# A nanobody against an HTH iclR-type domain

The target was an HTH iclR-type domain-containing protein from Bacillota.

Target sequence: MNGEGTKTIVRSVARALDIVYFIANADQAPSFTAIQKETGIPKSSLSNLLKELVYREYIEYDSVHKGYRAGRTLIVLSATIINKKDINHLFSIQKKFTI

Starting nanobody, numbered sequentially rather than by an antibody scheme: EVQLVESGGGVVQPGGSLRLSCAASGFRFNIYAMYWYRQAAGIERELIASIAMYGYTNYVDSVKGRFTISRDNSENTMYLQMNSLRAEDTGLYYCARRRYIRSGSDGGDGGVEFYWGQGTLVTVSS

Predicted structure:
Amino acid sequence: MNGEGTKTIVRSVARALDIVYFIANADQAPSFTAIQKETGIPKSSLSNLLKELVYREYIEYDSVHKGYRAGRTLIVLSATIINKKDINHLFSIQKKFTI
Amino acid sequence: EVQLVESGGGVVQPGGSLRLSCAASGFRFNIYAMYWYRQAAGIERELIASIAMYGYTNYVDSVKGRFTISRDNSENTMYLQMNSLRAEDTGLYYCARRRYIRSGSDGGDGGVEFYWGQGTLVTVSS
Repeated sequence: MNGEGTKTIVRSVARALDIVYFIANADQAPSFTAIQKETGIPKSSLSNLLKELVYREYIEYDSVHKGYRAGRTLIVLSATIINKKDINHLFSIQKKFTI
Repeated sequence: EVQLVESGGGVVQPGGSLRLSCAASGFRFNIYAMYWYRQAAGIERELIASIAMYGYTNYVDSVKGRFTISRDNSENTMYLQMNSLRAEDTGLYYCARRRYIRSGSDGGDGGVEFYWGQGTLVTVSS
């Protein structure tokens, strides 16, 4: 069980989202172990989920830092969402900090 | 710099209640599991409760039903509500976060340690 109060869970979707959320917000490209410990996903399931997320380019493996970072798909989707937001609101914030 | 500061300890009679707080700073609080440990005199620190980043909780058997761990990600604060306190609950209470040390060629972290607070003392006496 994923905890009390959960009514219906598509577990693989929830886990994939947890992985992406952790990776996008981590201070450094988290290792497999860091992802496992912070998400609580079993090792075999985590390995399969990471392979799928890498294949779809939601994340990528950084061999220099031996960890995972946000991939191109996630960046492009985020930019598309931001581009649909009110541009005037974004410029209003910028003007307040320029003066 | 990661900082964890516990508060809310004190002296209470058996059957009483206390609420501990752990104020966190220097890291993104909402993506880390958080832990409460306690240490009685002459004994190693023992894990008593944990809370995952989305709020899933775990407890050791000795505190189940009496203690409730919670978090407020908007305040970067974790809590421990302790009810029905017993003499054996006396000790120093620590909040903790995992610390990953990057080393070696083993595919990631070389070891897992913790960042610790200074602790807050809970005394349950009749």

Nothing was measured in a laboratory; every structure and every effect was a computed prediction.

## The binder loops against the target helices

Once p.Met53Val/p.Tyr54Asn was introduced into the binder, the predicted interaction weakened. Both original CDR2 residues had rested against target Asp18, and Met53 also reached target Thr39. The shorter replacements may have covered this surface less well, but the mutant could not be placed reliably.

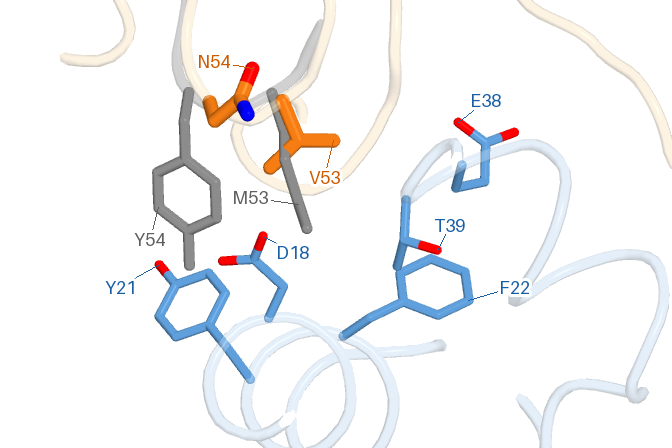
p.Met53Val/p.Tyr54Asn overlaid on the parent's pose, with old side chains gray, new ones orange and target residues, including Asp18 and Thr39, blue. The close-ups each come from a single predicted structure, whose polar contacts are dashed; some don't hold up in repeat predictions, and the text doesn't count them.

Taken as a set, p.Ala33His/p.Tyr56Met/p.Tyr100Asn/p.Gly104Tyr appeared to disfavor predicted binding. In the parent, binder Tyr100 and the Ala33 backbone had hydrogen-bonded to target Glu38, Tyr56 had touched target Gly3, and the Gly104 backbone had bonded to target Lys66. No dependable structure showed which change mattered.

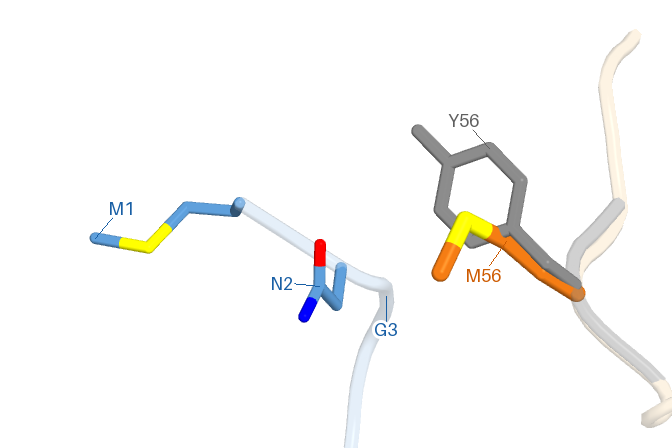
p.Tyr56Met overlaid on the parent's pose beside target Met1, Asn2 and Gly3.

Probably, p.Arg98Thr/p.Tyr100Lys left the binder holding the target less tightly, as modelled. It removed a positive charge near target Lys37 but added another in place of the ring lying on target Ala34 and Glu38. Losing that ring may have outweighed any electrostatic relief, although the geometry was uncertain.

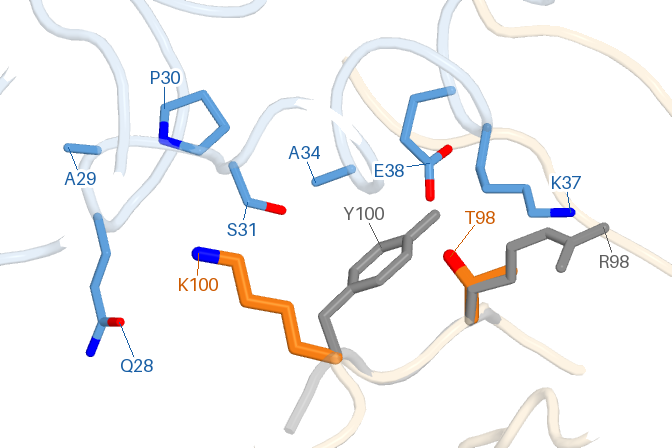
p.Arg98Thr/p.Tyr100Lys overlaid on the parent's pose near target Ala34, Lys37 and Glu38.

## Around target Asp18, Tyr21 and Asn25

Compared with the parent, still the starting design, p.Asn30Arg/p.Tyr54Phe/p.Asp106Tyr produced tighter predicted binding. Binder Arg30 kept the hydrogen bond to target Tyr21 and also lay against it, while Phe54 reached target Tyr21 as well as Asp18. Position 106 made no steady contact before or after, so better burial of the target's aromatic ring was a plausible cause. This mutant became the parent.

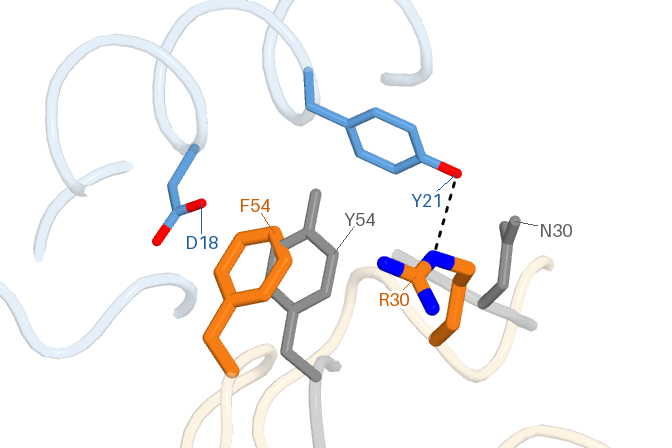
p.Asn30Arg/p.Tyr54Phe with target Asp18 and Tyr21.

Once p.Ile31Tyr/p.Gly55His/p.Thr57Lys was introduced, the computed interaction weakened. Binder Ile31 had nestled among target Tyr21, Phe22 and Asn25, while Gly55 grazed target Glu4 and Thr57 hydrogen-bonded to it. Three larger side chains may have crowded these sites, but no trustworthy pose emerged.

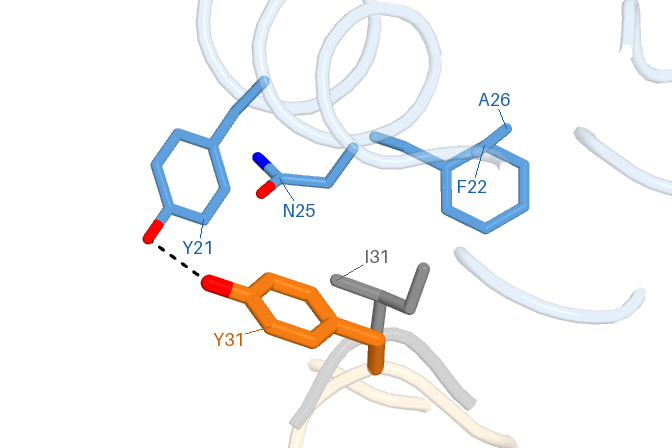
p.Ile31Tyr with target Tyr21, Phe22 and Asn25.

Taken as a pair, p.Arg28His/p.Phe54Ser appeared to favor predicted binding, and both mutations were kept. Binder Arg28 had bonded to the backbone of target Asn25 and formed a salt bridge with target Asp27; His28 instead lay against target Asn25 and hydrogen-bonded to it. Ser54 only brushed the target, while binder Met53 shifted its packing from target Glu38 to Asp18. These exchanges did not clearly explain the gain.

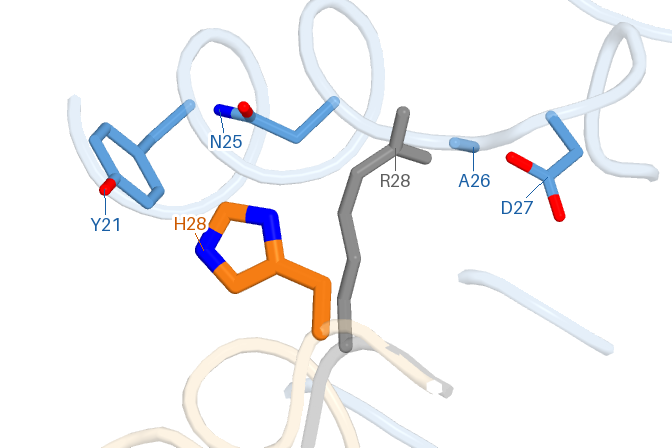
p.Arg28His with target Tyr21, Asn25 and Asp27.

## The aromatic residues beside target Glu38

Probably, p.His28Thr/p.Arg30Leu/p.Tyr32Lys/p.Tyr100Gln left the modelled binding far looser. It replaced the binder's hydrogen-bond partners for target Asn25 and Tyr21, along with both rings flanking target Glu38. No credible pose remained, perhaps because so many supports went at once.

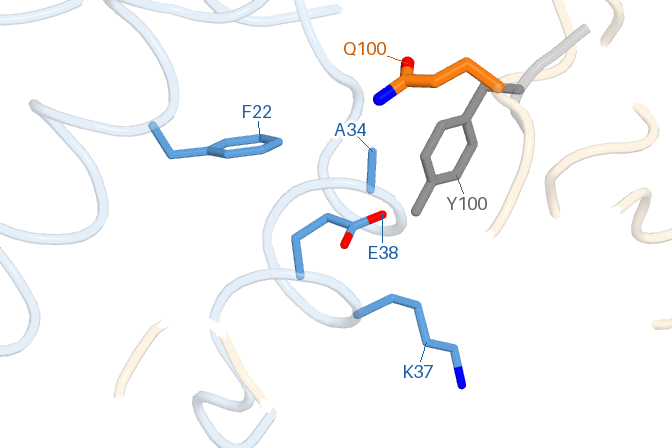
p.Tyr100Gln overlaid on the parent's pose near target Ala34, Lys37 and Glu38.

Against the parent, p.Tyr32Phe/p.Tyr35Trp/p.Ser105Lys produced much looser predicted binding. Binder Tyr32 had leaned on target Glu38, Tyr35 had scarcely reached target Lys37, and Ser105 had no lasting partner. The mutant's placement was unresolved, and these modest contacts did not explain so large a loss.

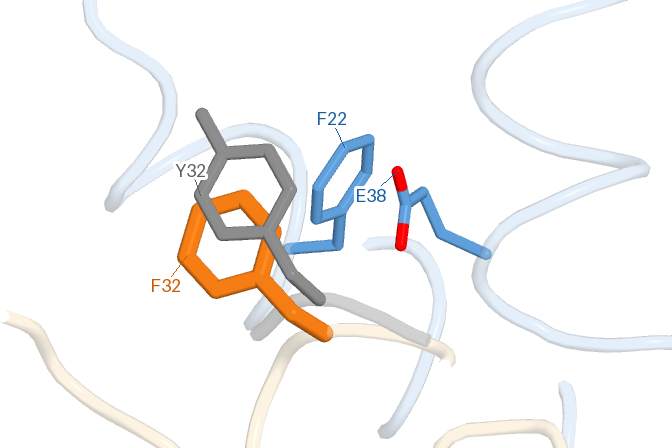
p.Tyr32Phe with target Phe22 and Glu38.

## The surface between target Arg15 and Ile41

Once p.His28Ile/p.Ile31Leu/p.Ser54Tyr/p.Tyr106Asp was introduced, the predicted interaction strengthened, and this mutant became the parent. The pose shifted. Binder Tyr54 spread across target Glu4, Arg15, Asp18, Thr39 and Ile41, hydrogen-bonding to Asp18. Ile28 lay on target Tyr21 and Leu31 on target Asp18, Tyr21 and Phe22, both positions having left target Asn25. Asp106, whose predecessor had only grazed the surface, met target Thr33 and bonded through its backbone to target Lys37.

Unchanged binder residues moved too: Arg30 traded packing on target Tyr21 for a salt bridge with Asp18, Tyr32 went from target Glu38 to Phe22, and Met53 returned to target Glu38. Since Tyr54 and Asp106 were also the starting residues, the gain may have reflected how the whole combination was seated.

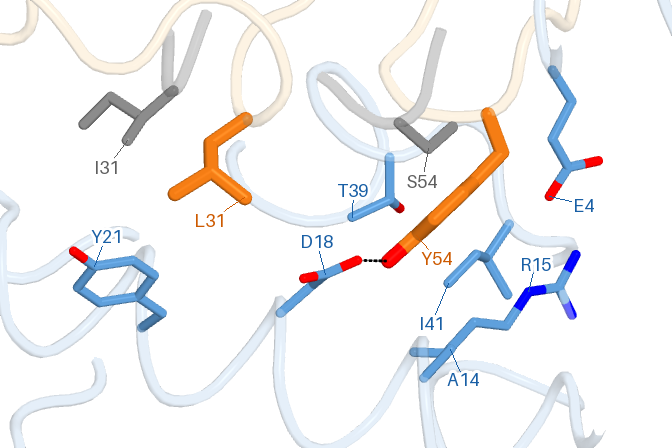
p.Ile31Leu/p.Ser54Tyr with target residues including Arg15, Asp18, Tyr21 and Ile41.

## The CDR3 tip and target Gln28 to Ser31

Taken together, p.Leu31Asp/p.Gly55Leu/p.Ser103Asn appeared to disfavor predicted binding strongly. Binder position 31 now carried a carboxylate where leucine had faced target Asp18, Tyr21 and Phe22, a likely mismatch. Gly55 had skimmed target Gly3, and Ser103 had hydrogen-bonded to target Gln28 and the Ala29 backbone. The new arrangement could not be modelled with confidence.

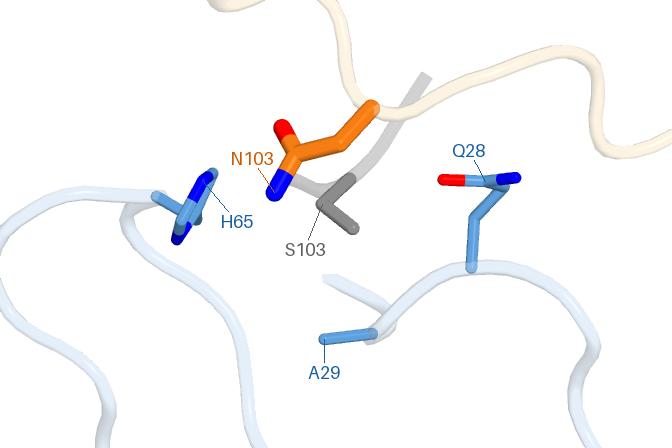
p.Ser103Asn overlaid on the parent's pose beside target Gln28, Ala29 and His65.

Probably, p.Gly104Ala/p.Asp106Gly left the binder less tightly bound, by prediction. In a shifted pose, binder position 104 lost its backbone hydrogen bond with target Ala29, and position 106 left target Thr33 and Lys37, merely brushing Val64 and His65. Binder Ser103 lost bonds too. Because glycine permits unusual backbone angles, moving it may have reshaped the loop.

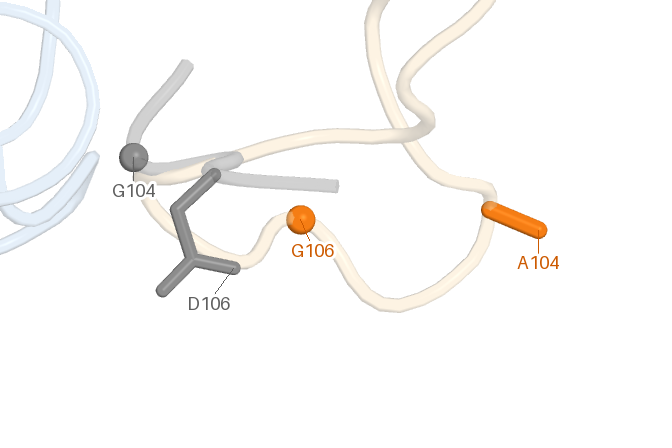
p.Gly104Ala/p.Asp106Gly, with the parent laid onto the mutant's pose and no target residue close enough to draw.

Relative to the parent, p.Leu31Tyr/p.Arg98Trp/p.Ser103Thr produced far looser computed binding. Binder Trp98 removed the like charge beside target Lys37, but Tyr31 may have crowded target Tyr21 and Phe22, and branched Thr103 may have disturbed the bonds to target Gln28 and Ala29. Without a reliable structure, both ideas remained conjecture.

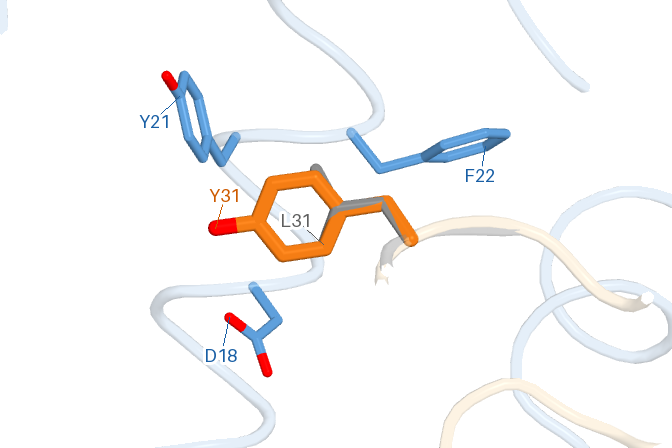
p.Leu31Tyr overlaid on the parent's pose beside target Asp18, Tyr21 and Phe22.

Once p.Gly55Ile/p.Ser105Trp was introduced, the modelled interaction weakened. Binder Ile55 found no steady partner, and Trp105 only skimmed target Ser31 and Ala34, whereas the Ser105 backbone had hydrogen-bonded to target Ser31. Gains elsewhere, including a backbone bond between binder Gly104 and target His65, apparently did not compensate.

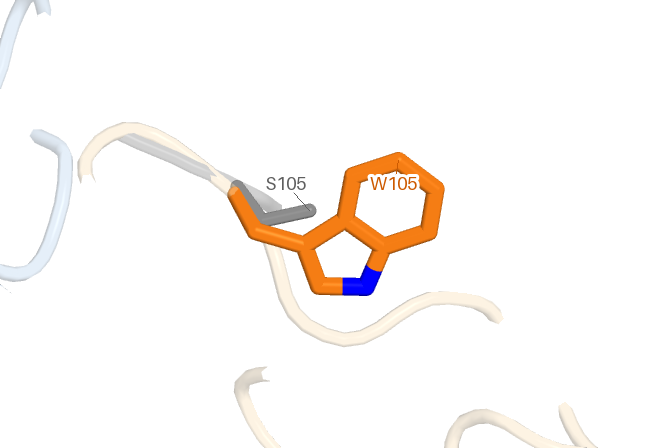
p.Ser105Trp, with no target residue near enough to be shown.

Taken as a pair, p.Tyr54Phe/p.Ser103Asp appeared to disfavor predicted binding. Binder Phe54 retained broad packing but lacked the hydrogen bond to target Asp18. Asp103 hardly reached target Gln28, and Gly104 lost its bond with target Ala29. Phe54 had appeared in an improved mutant earlier, so the disturbed CDR3 tip may have mattered more, though neither mutation was isolated.

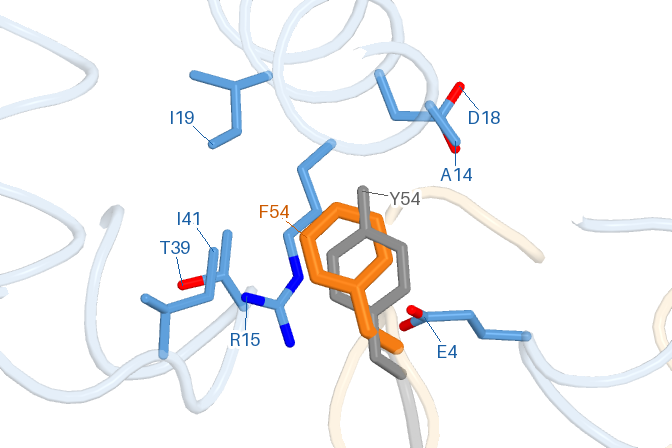
p.Tyr54Phe with target residues including Arg15, Asp18, Thr39 and Ile41.

## Target Phe22, Lys37 and their surroundings

Probably, p.Leu31Tyr/p.Tyr56Gln/p.Arg98Trp/p.Arg102Asp left the modelled binding much weaker. Besides placing rings at binder positions 31 and 98, it removed Tyr56, which had covered target Met1 and Gly40 and hydrogen-bonded to target Arg15. Binder Arg102 had only grazed target Gln28. The pose was too uncertain to apportion the loss.

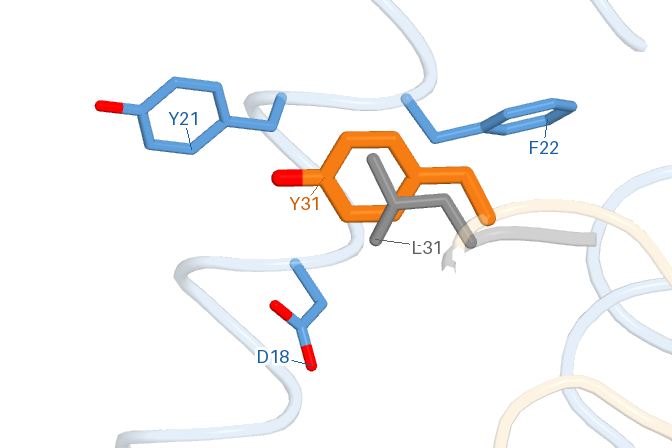
p.Leu31Tyr with target Asp18, Tyr21 and Phe22.

Compared with the parent, p.Arg30His/p.Leu31Asn/p.Gly55His/p.Ser103Leu produced far looser predicted binding. Mostly neutral histidine would be unlikely to preserve the salt bridge with target Asp18, binder Asn31 offered target Tyr21 and Phe22 less nonpolar surface, and binder Leu103 lacked serine's hydroxyl. No dependable model confirmed these explanations.

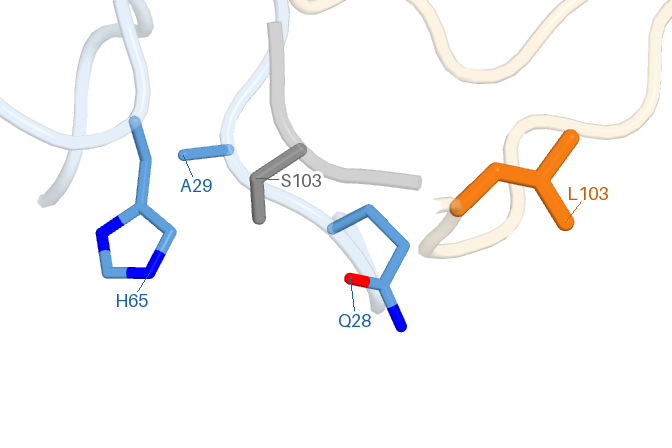
p.Ser103Leu overlaid on the parent's pose beside target Gln28, Ala29 and His65.

Once p.Leu31Tyr/p.Arg98Tyr/p.Ile101Thr was introduced, the computed interaction weakened sharply. Binder Tyr98 replaced a like-charge pairing with packing and a hydrogen bond to target Lys37, and position 101 still only brushed target Gln28. Binder Tyr31, however, lost leucine's contact with target Phe22. It was the likeliest cause, since every mutant carrying it fared worse, although it was never tested alone.

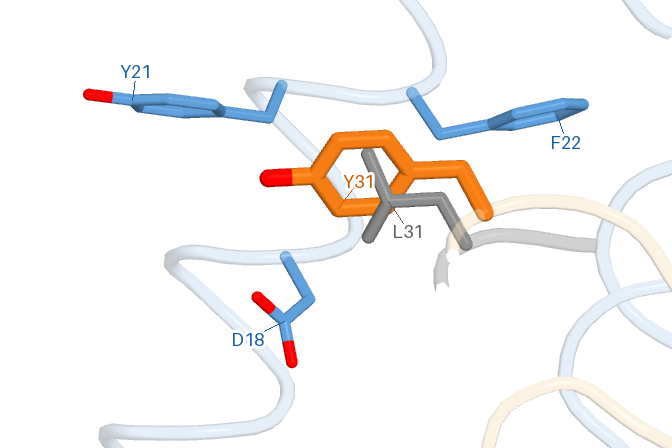
p.Leu31Tyr beside target Asp18, Tyr21 and Phe22.

Taken together, p.Met53Arg/p.Arg98Glu/p.Ser103Thr appeared to disfavor predicted binding severely. Binder Met53 had lain on target Glu38 and Thr39, sharing a backbone hydrogen bond with the former. Although Glu98 could in principle attract target Lys37, a bulky charge at binder position 53 and branching at 103 may have cost more. The mutant could not be positioned convincingly.

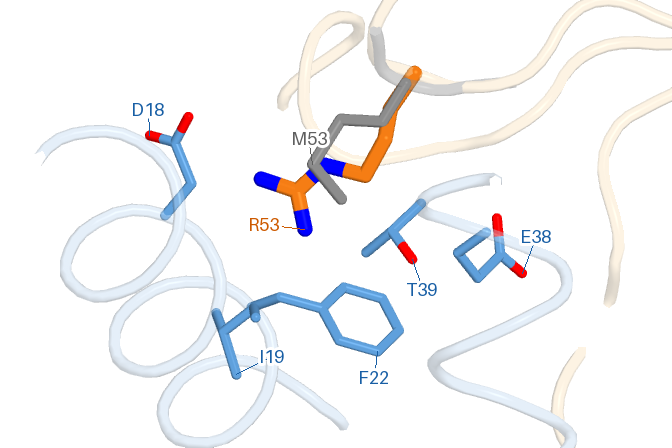
p.Met53Arg overlaid on the parent's pose near target Asp18, Phe22, Glu38 and Thr39.

## The interface as a whole

The best design was the parent established by p.His28Ile/p.Ile31Leu/p.Ser54Tyr/p.Tyr106Asp. Its net difference from the start was p.Arg28Ile/p.Asn30Arg/p.Ile31Leu, all in CDR1. It was predicted to bind far better than the start, with moderate confidence in the interface.

Final sequence: EVQLVESGGGVVQPGGSLRLSCAASGFIFRLYAMYWYRQAAGIERELIASIAMYGYTNYVDSVKGRFTISRDNSENTMYLQMNSLRAEDTGLYYCARRRYIRSGSDGGDGGVEFYWGQGTLVTVSS

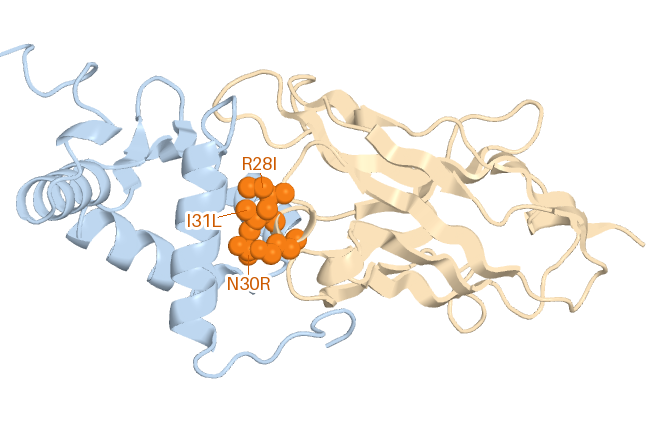
The final complex, with the target pale blue, the binder pale orange and side chains differing from the start as orange spheres.

The predictions favored aliphatic side chains at binder positions 28 and 31 against target Tyr21, with Leu31 and Tyr32 covering target Phe22 and a positive Arg30 pairing with target Asp18. In CDR2 they favored flexible Met53 on target Glu38 and Thr39, and tyrosines at 54 and 56 that both packed and hydrogen-bonded near target Asp18 and Arg15. In CDR3 they favored Tyr100 on target Ala34 and Glu38, followed by a compact Ser103, Gly104, Ser105 and Asp106 segment whose backbone bonded to the target.

They disfavored mutants with aromatic or polar residues at binder position 31, larger side chains at 55 or 103 to 105, or replacements of Tyr32, Met53 or Tyr100. Removing the positive charge at binder position 98 never rescued a mutant. Because mutations always came in groups, these preferences were inferred from combinations rather than established residue by residue.